Designing a minibinder against a bacterial DUF5615 domain-containing protein

Target sequence: MKIVLDESVSYGLVEILLRDGHQIVAIANSAASGNADEEVFTRACDSESVLITRDYHLTNPRRYPSEKTGGIIFIRHGNLTSEEEILLVTRFLSTQPHTELRGRLVTLCKDSVRIR

Starting binder sequence: SSEVIRELKRIDRLLDEVERLYGKDAREAKRVIEEIISRLGKILKNPGVDDEIKSYLVVAVYKLKDARDDPDDREYARTAQEFAREARKRLEAQ

Predicted structure:
Amino acid sequence: MKIVLDESVSYGLVEILLRDGHQIVAIANSAASGNADEEVFTRACDSESVLITRDYHLTNPRRYPSEKTGGIIFIRHGNLTSEEEILLVTRFLSTQPHTELRGRLVTLCKDSVRIR
Amino acid sequence: SSEVIRELKRIDRLLDEVERLYGKDAREAKRVIEEIISRLGKILKNPGVDDEIKSYLVVAVYKLKDARDDPDDREYARTAQEFAREARKRLEAQ
């Protein structure tokens, strides 16, 4: 599937998703960019990609309506290690056709999944 | 572009040198790794390179940072070379 990742996710996730044959755009934040969230969201809209992020600001439905994207997967970053993050995302994606993610906001927690 | 492809071929030769230096001269291997990171950084700033292709090079950079910090583990640099080769392959197909 087509996936946009912002700088908030672990780089091990980028590697694994590329190995799994996904089309990845990994957007690195510029220190000079005040519009990083807008760039990430716009890229996901334009390419109809799934956006995967740990940045809760991208879950704001007024500013970043998920229905304009291929879906937004928010990883609730609390006590997750990089390895736990990778496992959480890869397990979820293995069970979901990308057509069921379109326009949805998914919240991934250590022990739960919420889809809106 | 052919300029970026030539640079990736140069980087591939530098990664061959890193492989040769492992177990023989860790300080020189580290120096060559830092050269490769610098060169990849310039490619990542090139707006003419497709963002999907840049994603392979992002992985290569982060693996090389791991390689720099762990001179006894050859797999980091080998993985970096694999991803840089995939980026080059995709550029050549365009």

All structures and binding effects here are computed predictions, plausible estimates rather than measurements.

1. Q: If the K63E mutant were built, would it bind the target better than the starting design? A: Probably not; it is predicted to fall far short. Binder K63, in helix 3, forms a salt bridge with target E15. Glutamate would set one negative charge against another, which may be why the mutant has no reliable placement on the target.

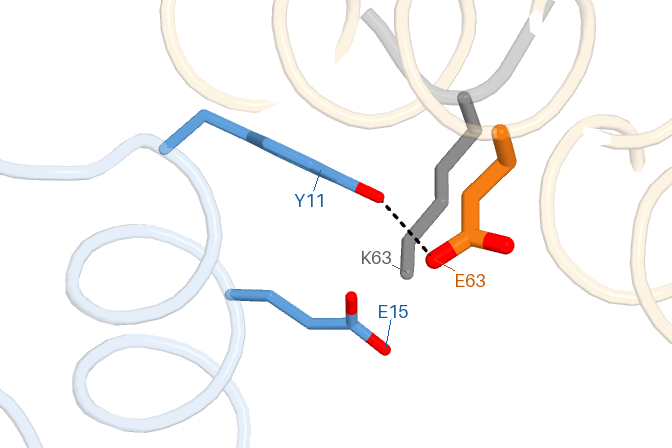
K63E near target Y11 and E15, with the old side chain gray, the new one orange and target residues blue. The close-ups each come from a single predicted structure, whose polar contacts are dashed; the text follows the consensus of the predictions, so the two can differ.

2. Q: Does S55T/Y62W/T79E/K89R reduce predicted binding? A: Yes, it does, and the binding mode becomes uncertain. In the starting design, still the running best, S55 hydrogen-bonds to the backbone of target I24 and A26, and Y62 packs against and hydrogen-bonds to target Y11. Bulkier side chains could disturb either site, while E79 brings an acid near target E15. Binder position 89 has no regular contact. No single replacement can be blamed.

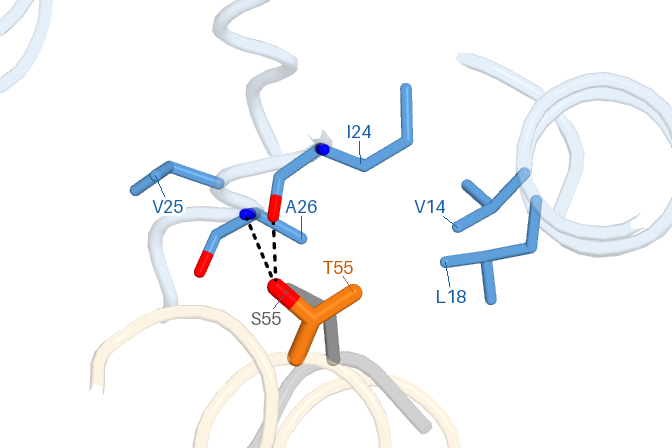
S55T near target V14, L18, I24, V25 and A26.

3. Q: Would E19D likely compromise the binder's hold on the target? A: Unlikely; the predicted hold stays about the same. Binder position 19, in helix 1, makes no lasting target contact with either acid. Elsewhere, target Y11 loses its packing with binder V58 but gains packing with K63 and a hydrogen bond with D66. The replacement is not kept.

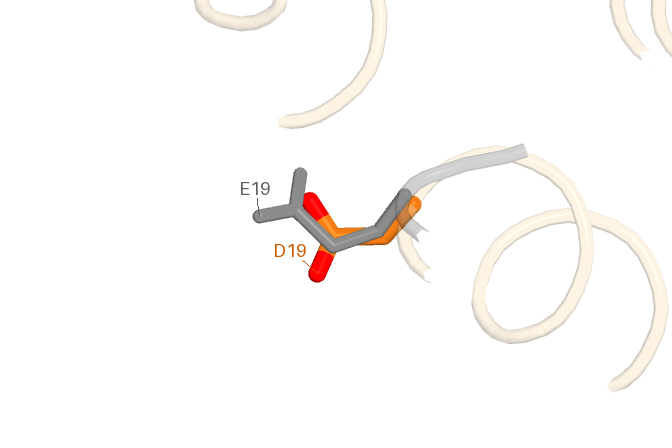
E19D, with no target residue close enough to draw.

4. Q: Would a Y62G mutant beat the running best? A: Most likely, yes, and it becomes the new running best. Glycine gives up the tyrosine's packing and hydrogen bond with target Y11, which also loses binder V58 but gains packing with K63 and a hydrogen bond with D66. Removing the ring may give Y11 room to settle against helix 3. However, E19D shows the same exchange of neighbors without a benefit, so those contacts alone do not explain the gain.

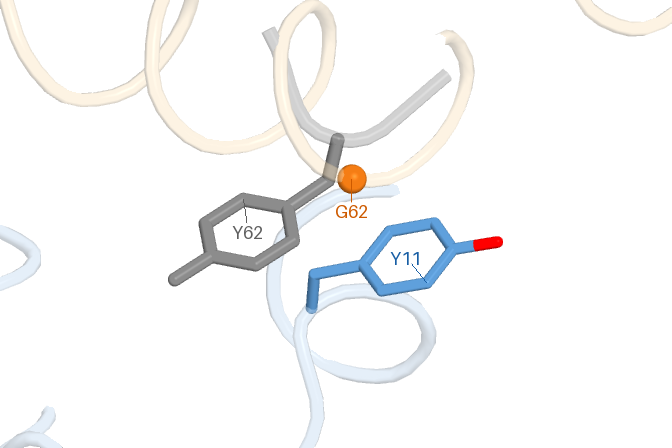
Y62G beside target Y11.

5. Q: Is V59L expected to reduce binding? A: Yes, sharply. Binder V59, in helix 3, rests against target V14 and E15, whereas the leucine mutant finds no dependable binding position. Both side chains are hydrophobic, so the likely problem is shape: leucine reaches farther and may hold the helix away from the target.

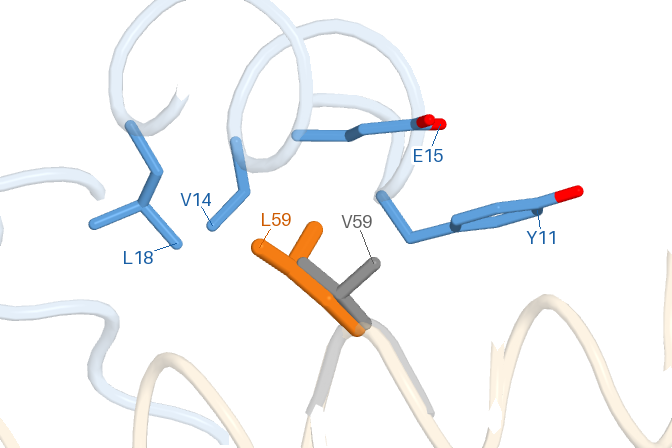
V59L overlaid on the earlier design's pose, near target Y11, V14, E15 and L18.

6. Q: Would D51S/V58L/D66E/T79R likely weaken the hold? A: Yes, the predicted hold is much weaker. Serine loses D51's salt bridge with target R43 and its packing on V25, and E66 loses D66's hydrogen bond and packing with target Y11. L58 gains packing on target I27, but R79 finds no stable partner. In helix 4, binder E82 and F83 lose target R19, and F83 also loses L18. The losses are widespread and cannot be assigned to one replacement.

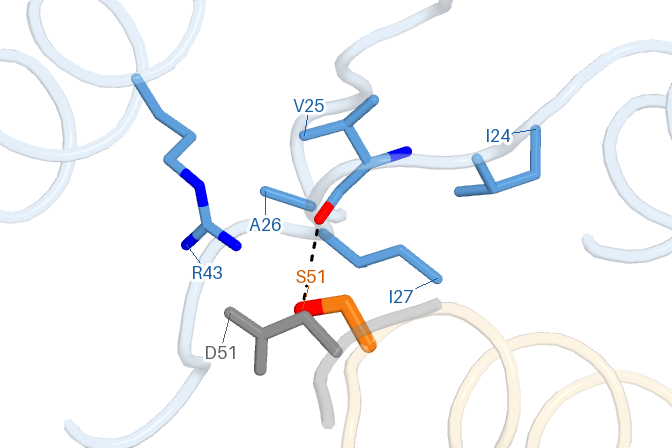
D51S near target I24, V25, A26, I27 and R43.

7. Q: If E52D/S55F/D66L/E82M were built, would it outdo the running best? A: Probably not; it is predicted to do far worse, with no convincing docked arrangement. Binder E52 only grazes the target, but the other replacements remove polar side chains that have partners: S55 with the target backbone at I24 and A26, D66 with Y11, and E82 with R19. Phenylalanine may also be too large for the serine's site. These effects cannot be separated here.

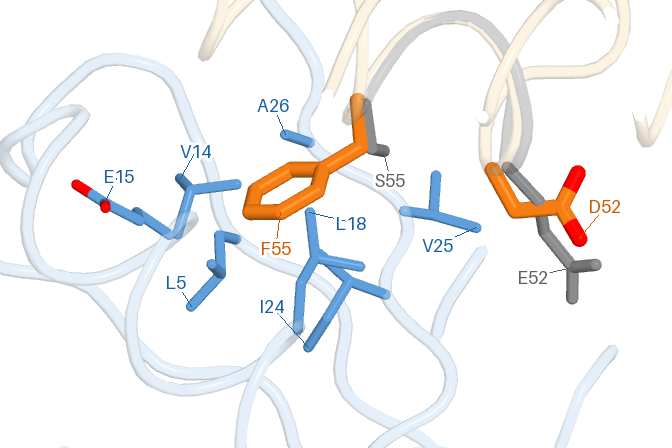
S55F and E52D overlaid on the earlier design's pose, near target V14, L18, I24, V25 and A26.

8. Q: Does K63Q reduce predicted binding? A: No, it increases it, and the replacement joins Y62G in the running best. Glutamine keeps the packing on target Y11 and trades the salt bridge with target E15 for a hydrogen bond. A positive charge is apparently unnecessary here. The shorter, neutral donor may fit better or cost less to remove from water.

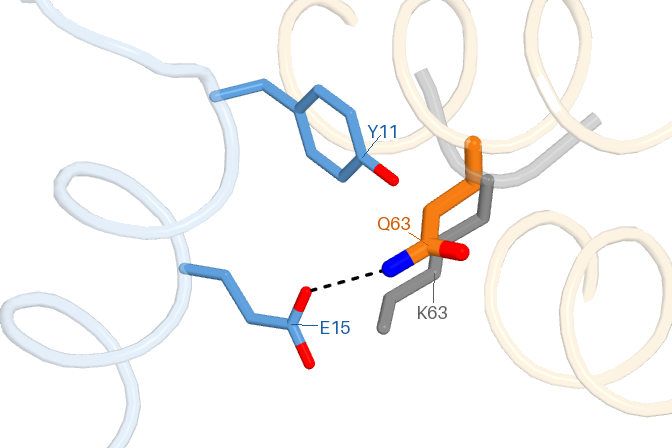
K63Q beside target Y11 and E15.

9. Q: Would G62W/Q63K/R78K/F83L likely loosen the binder's grip? A: Yes, severely; the prediction no longer settles on a binding position. Tryptophan puts a large ring back beside target Y11, lysine undoes the previous gain, and leucine replaces the aromatic ring that lies across target E15, L18 and R19. Binder R78 has no consistent contact to lose. Crowding at 62 and poorer packing at 83 are plausible causes, but neither is isolated.

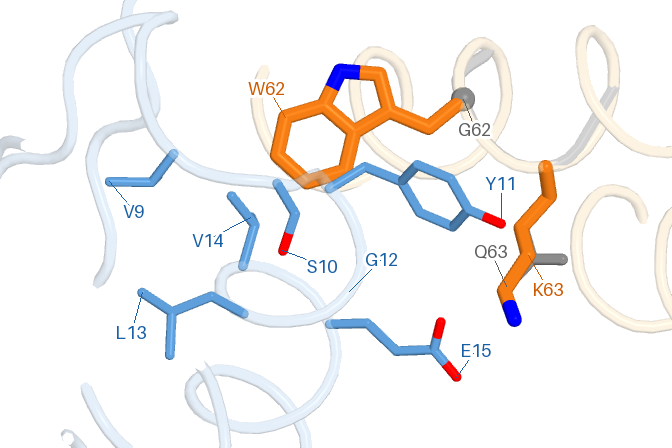
G62W and Q63K overlaid on the earlier design's pose, near target V9 through E15.

10. Q: Would a K42R mutant bind better than the running best? A: Probably not; they are predicted to be about even. This helix 2 replacement preserves the positive charge, and neither side chain regularly reaches the target. The binder keeps K42.

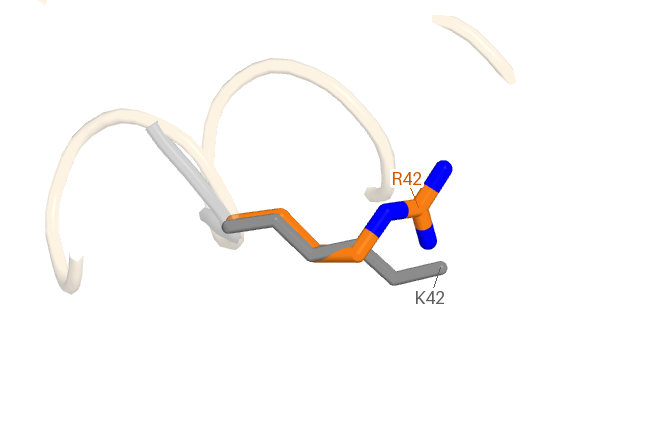
K42R, with no target residue within drawing range.

11. Q: Is N46D expected to reduce binding? A: No, predicted binding holds. The replacement adds a negative charge to a binder loop that has no persistent target contact before or after. It is not carried forward.

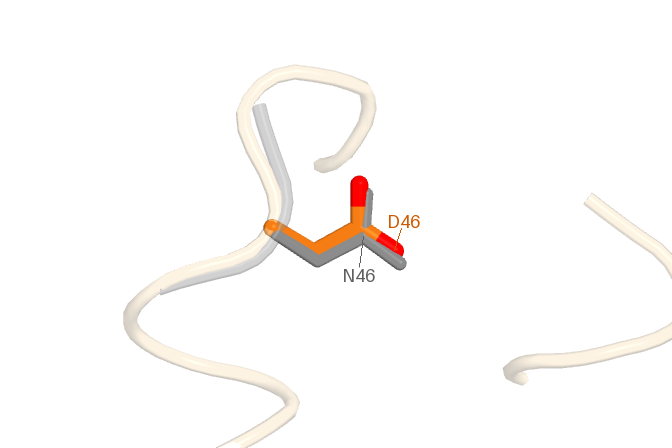
N46D, with no target residue near enough to show.

12. Q: Would E52W/G62I/E82Q/F83Q likely compromise the hold? A: Yes, by a wide predicted margin, and the binder docks differently. W52 packs against target E7, V9, Y11, V14 and I27, while I62 meets L18. Q82 hydrogen-bonds to target R43 in place of E82's salt bridge with R19. Q83 meets target A26 and the I27 backbone, abandoning F83's patch on E15, L18 and R19. New contacts need not mean a better interface: here they apparently fail to compensate for the lost arrangement.

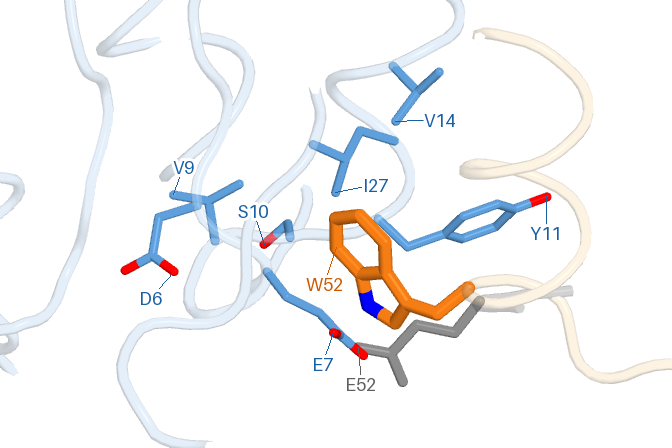
E52W with the two binders superimposed, near target E7, V9, Y11, V14 and I27.

13. Q: If K54G were built, would it beat the running best? A: Probably not; it is predicted to fall short. Binder position 54 has no sustained target contact in either form, so contacts do not explain the drop. Glycine may loosen helix 3 just beside S55 and Y56. It helps at 62 in the same helix, but there it may repay that cost by making room for target Y11.

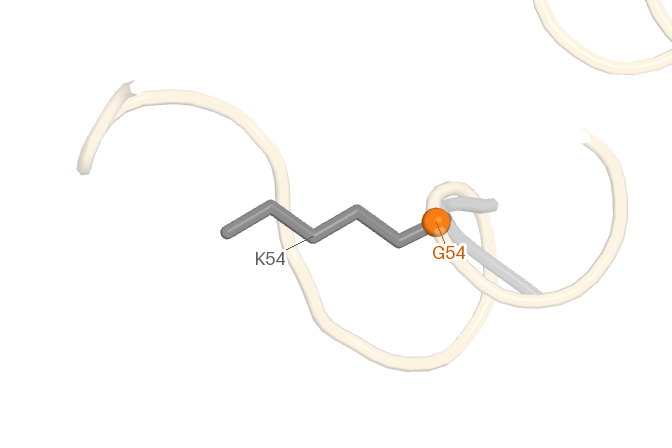
K54G, with no target residue close enough to draw.

14. Q: Does I36A reduce predicted binding? A: No, it stays about level. Neither isoleucine nor alanine at this helix 2 position engages the target steadily. That does not show whether the binder's own stability is affected, and I36 is retained.

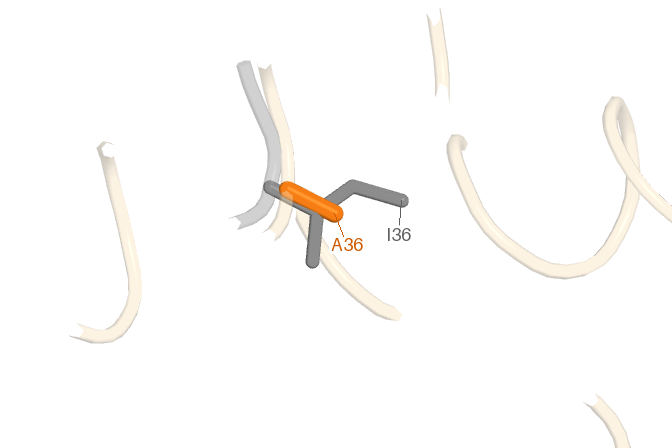
I36A, with no target residue within drawing range.

15. Q: Would Y56E likely weaken the hold? A: Yes, greatly, leaving no trustworthy predicted placement. Binder Y56, in helix 3, packs against target L18. A charged carboxylate is a poor substitute for an aromatic ring against leucine, so the loss of hydrophobic packing is the likely cause.

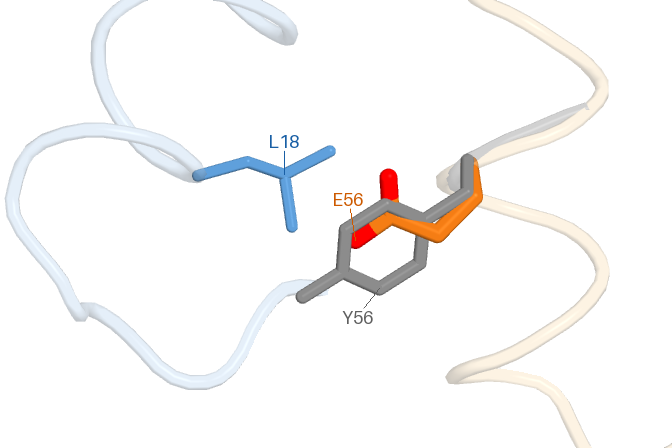
Y56E overlaid on the earlier design's pose, beside target L18.

16. Q: Would a V4A/E34D/D51E/Y76R mutant outperform the running best? A: Most likely, yes, and all four replacements are carried forward. E51 preserves the salt bridge with target R43 and the packing on V25. In helix 4, R76 hydrogen-bonds to target Y11, which the tyrosine only brushed. Binder positions 4 and 34 remain without regular target contact. The new hydrogen bond or glutamate's longer reach could help, but the credit belongs to the set.

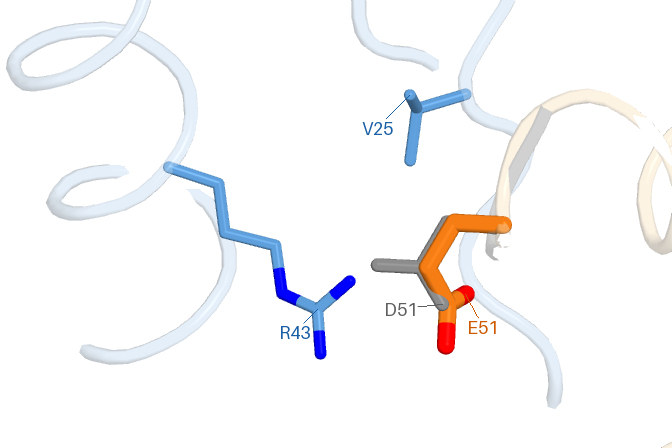
D51E beside target V25 and R43.

17. Q: Is Q63E expected to reduce binding? A: Yes, it is, so Q63 stays. Glutamate has nearly the same shape and still packs on target Y11, but the hydrogen bond to target E15 gives way to like charges at close range. Together with K63E, this points to repulsion from E15.

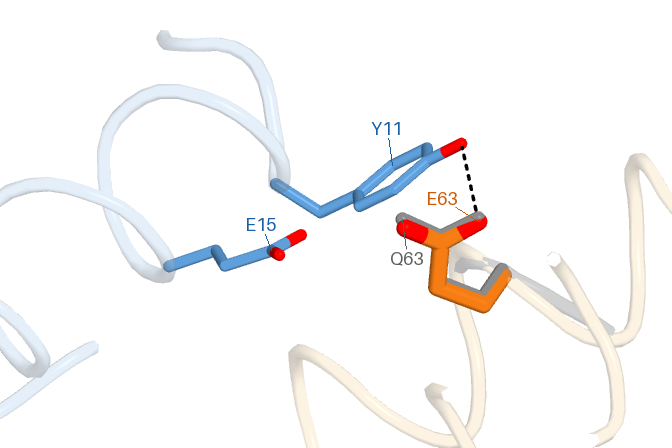
Q63E beside target Y11 and E15.

The best design overall is mutant 16, carrying V4A/E34D/D51E/Y62G/K63Q/Y76R relative to the start. It is predicted to bind far better than the starting design, with a confidently modelled interface.

Final binder sequence: SSEAIRELKRIDRLLDEVERLYGKDAREAKRVIDEIISRLGKILKNPGVDEEIKSYLVVAVGQLKDARDDPDDRERARTAQEFAREARKRLEAQ

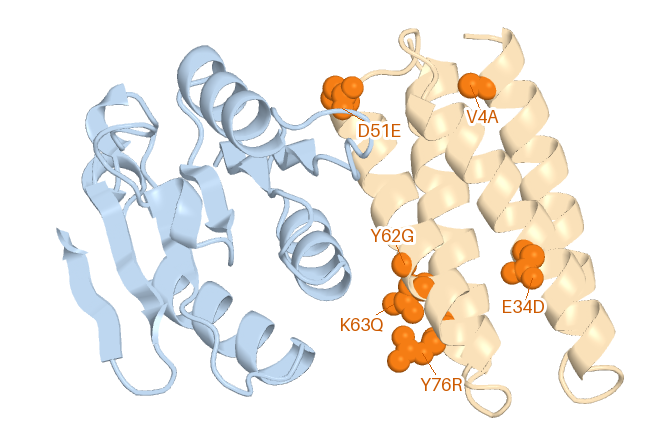
The final complex, with the target pale blue, the binder pale orange and side chains that differ from the start shown as orange spheres.

The predictions favor a binder that presents helix 3, supported by helix 4, to the target's Y11 to R19 helix and the neighboring strand. Single replacements give the clearest guidance: an aromatic Y56 against target L18, a compact V59 against target V14 and E15, glycine rather than tyrosine at 62 beside target Y11, and a neutral hydrogen-bond donor, Q63, facing target E15.

The other preferences rest on modelled contacts and combined replacements. They are an acid at binder 51 for target R43, a small hydroxyl at 55 for the target backbone at I24 and A26, and V58 against target A26. Binder D66 and R76 supply hydrogen bonds to target Y11, E82 pairs with target R19, and the ring of F83 covers target E15, L18 and R19.

The predictions argue against an acid at binder 56 or 63, leucine at 59 and glycine at 54, and less certainly against added bulk at 55 or 62. The single replacements at binder 19, 36, 42 and 46, away from the interface, offer no predicted gain.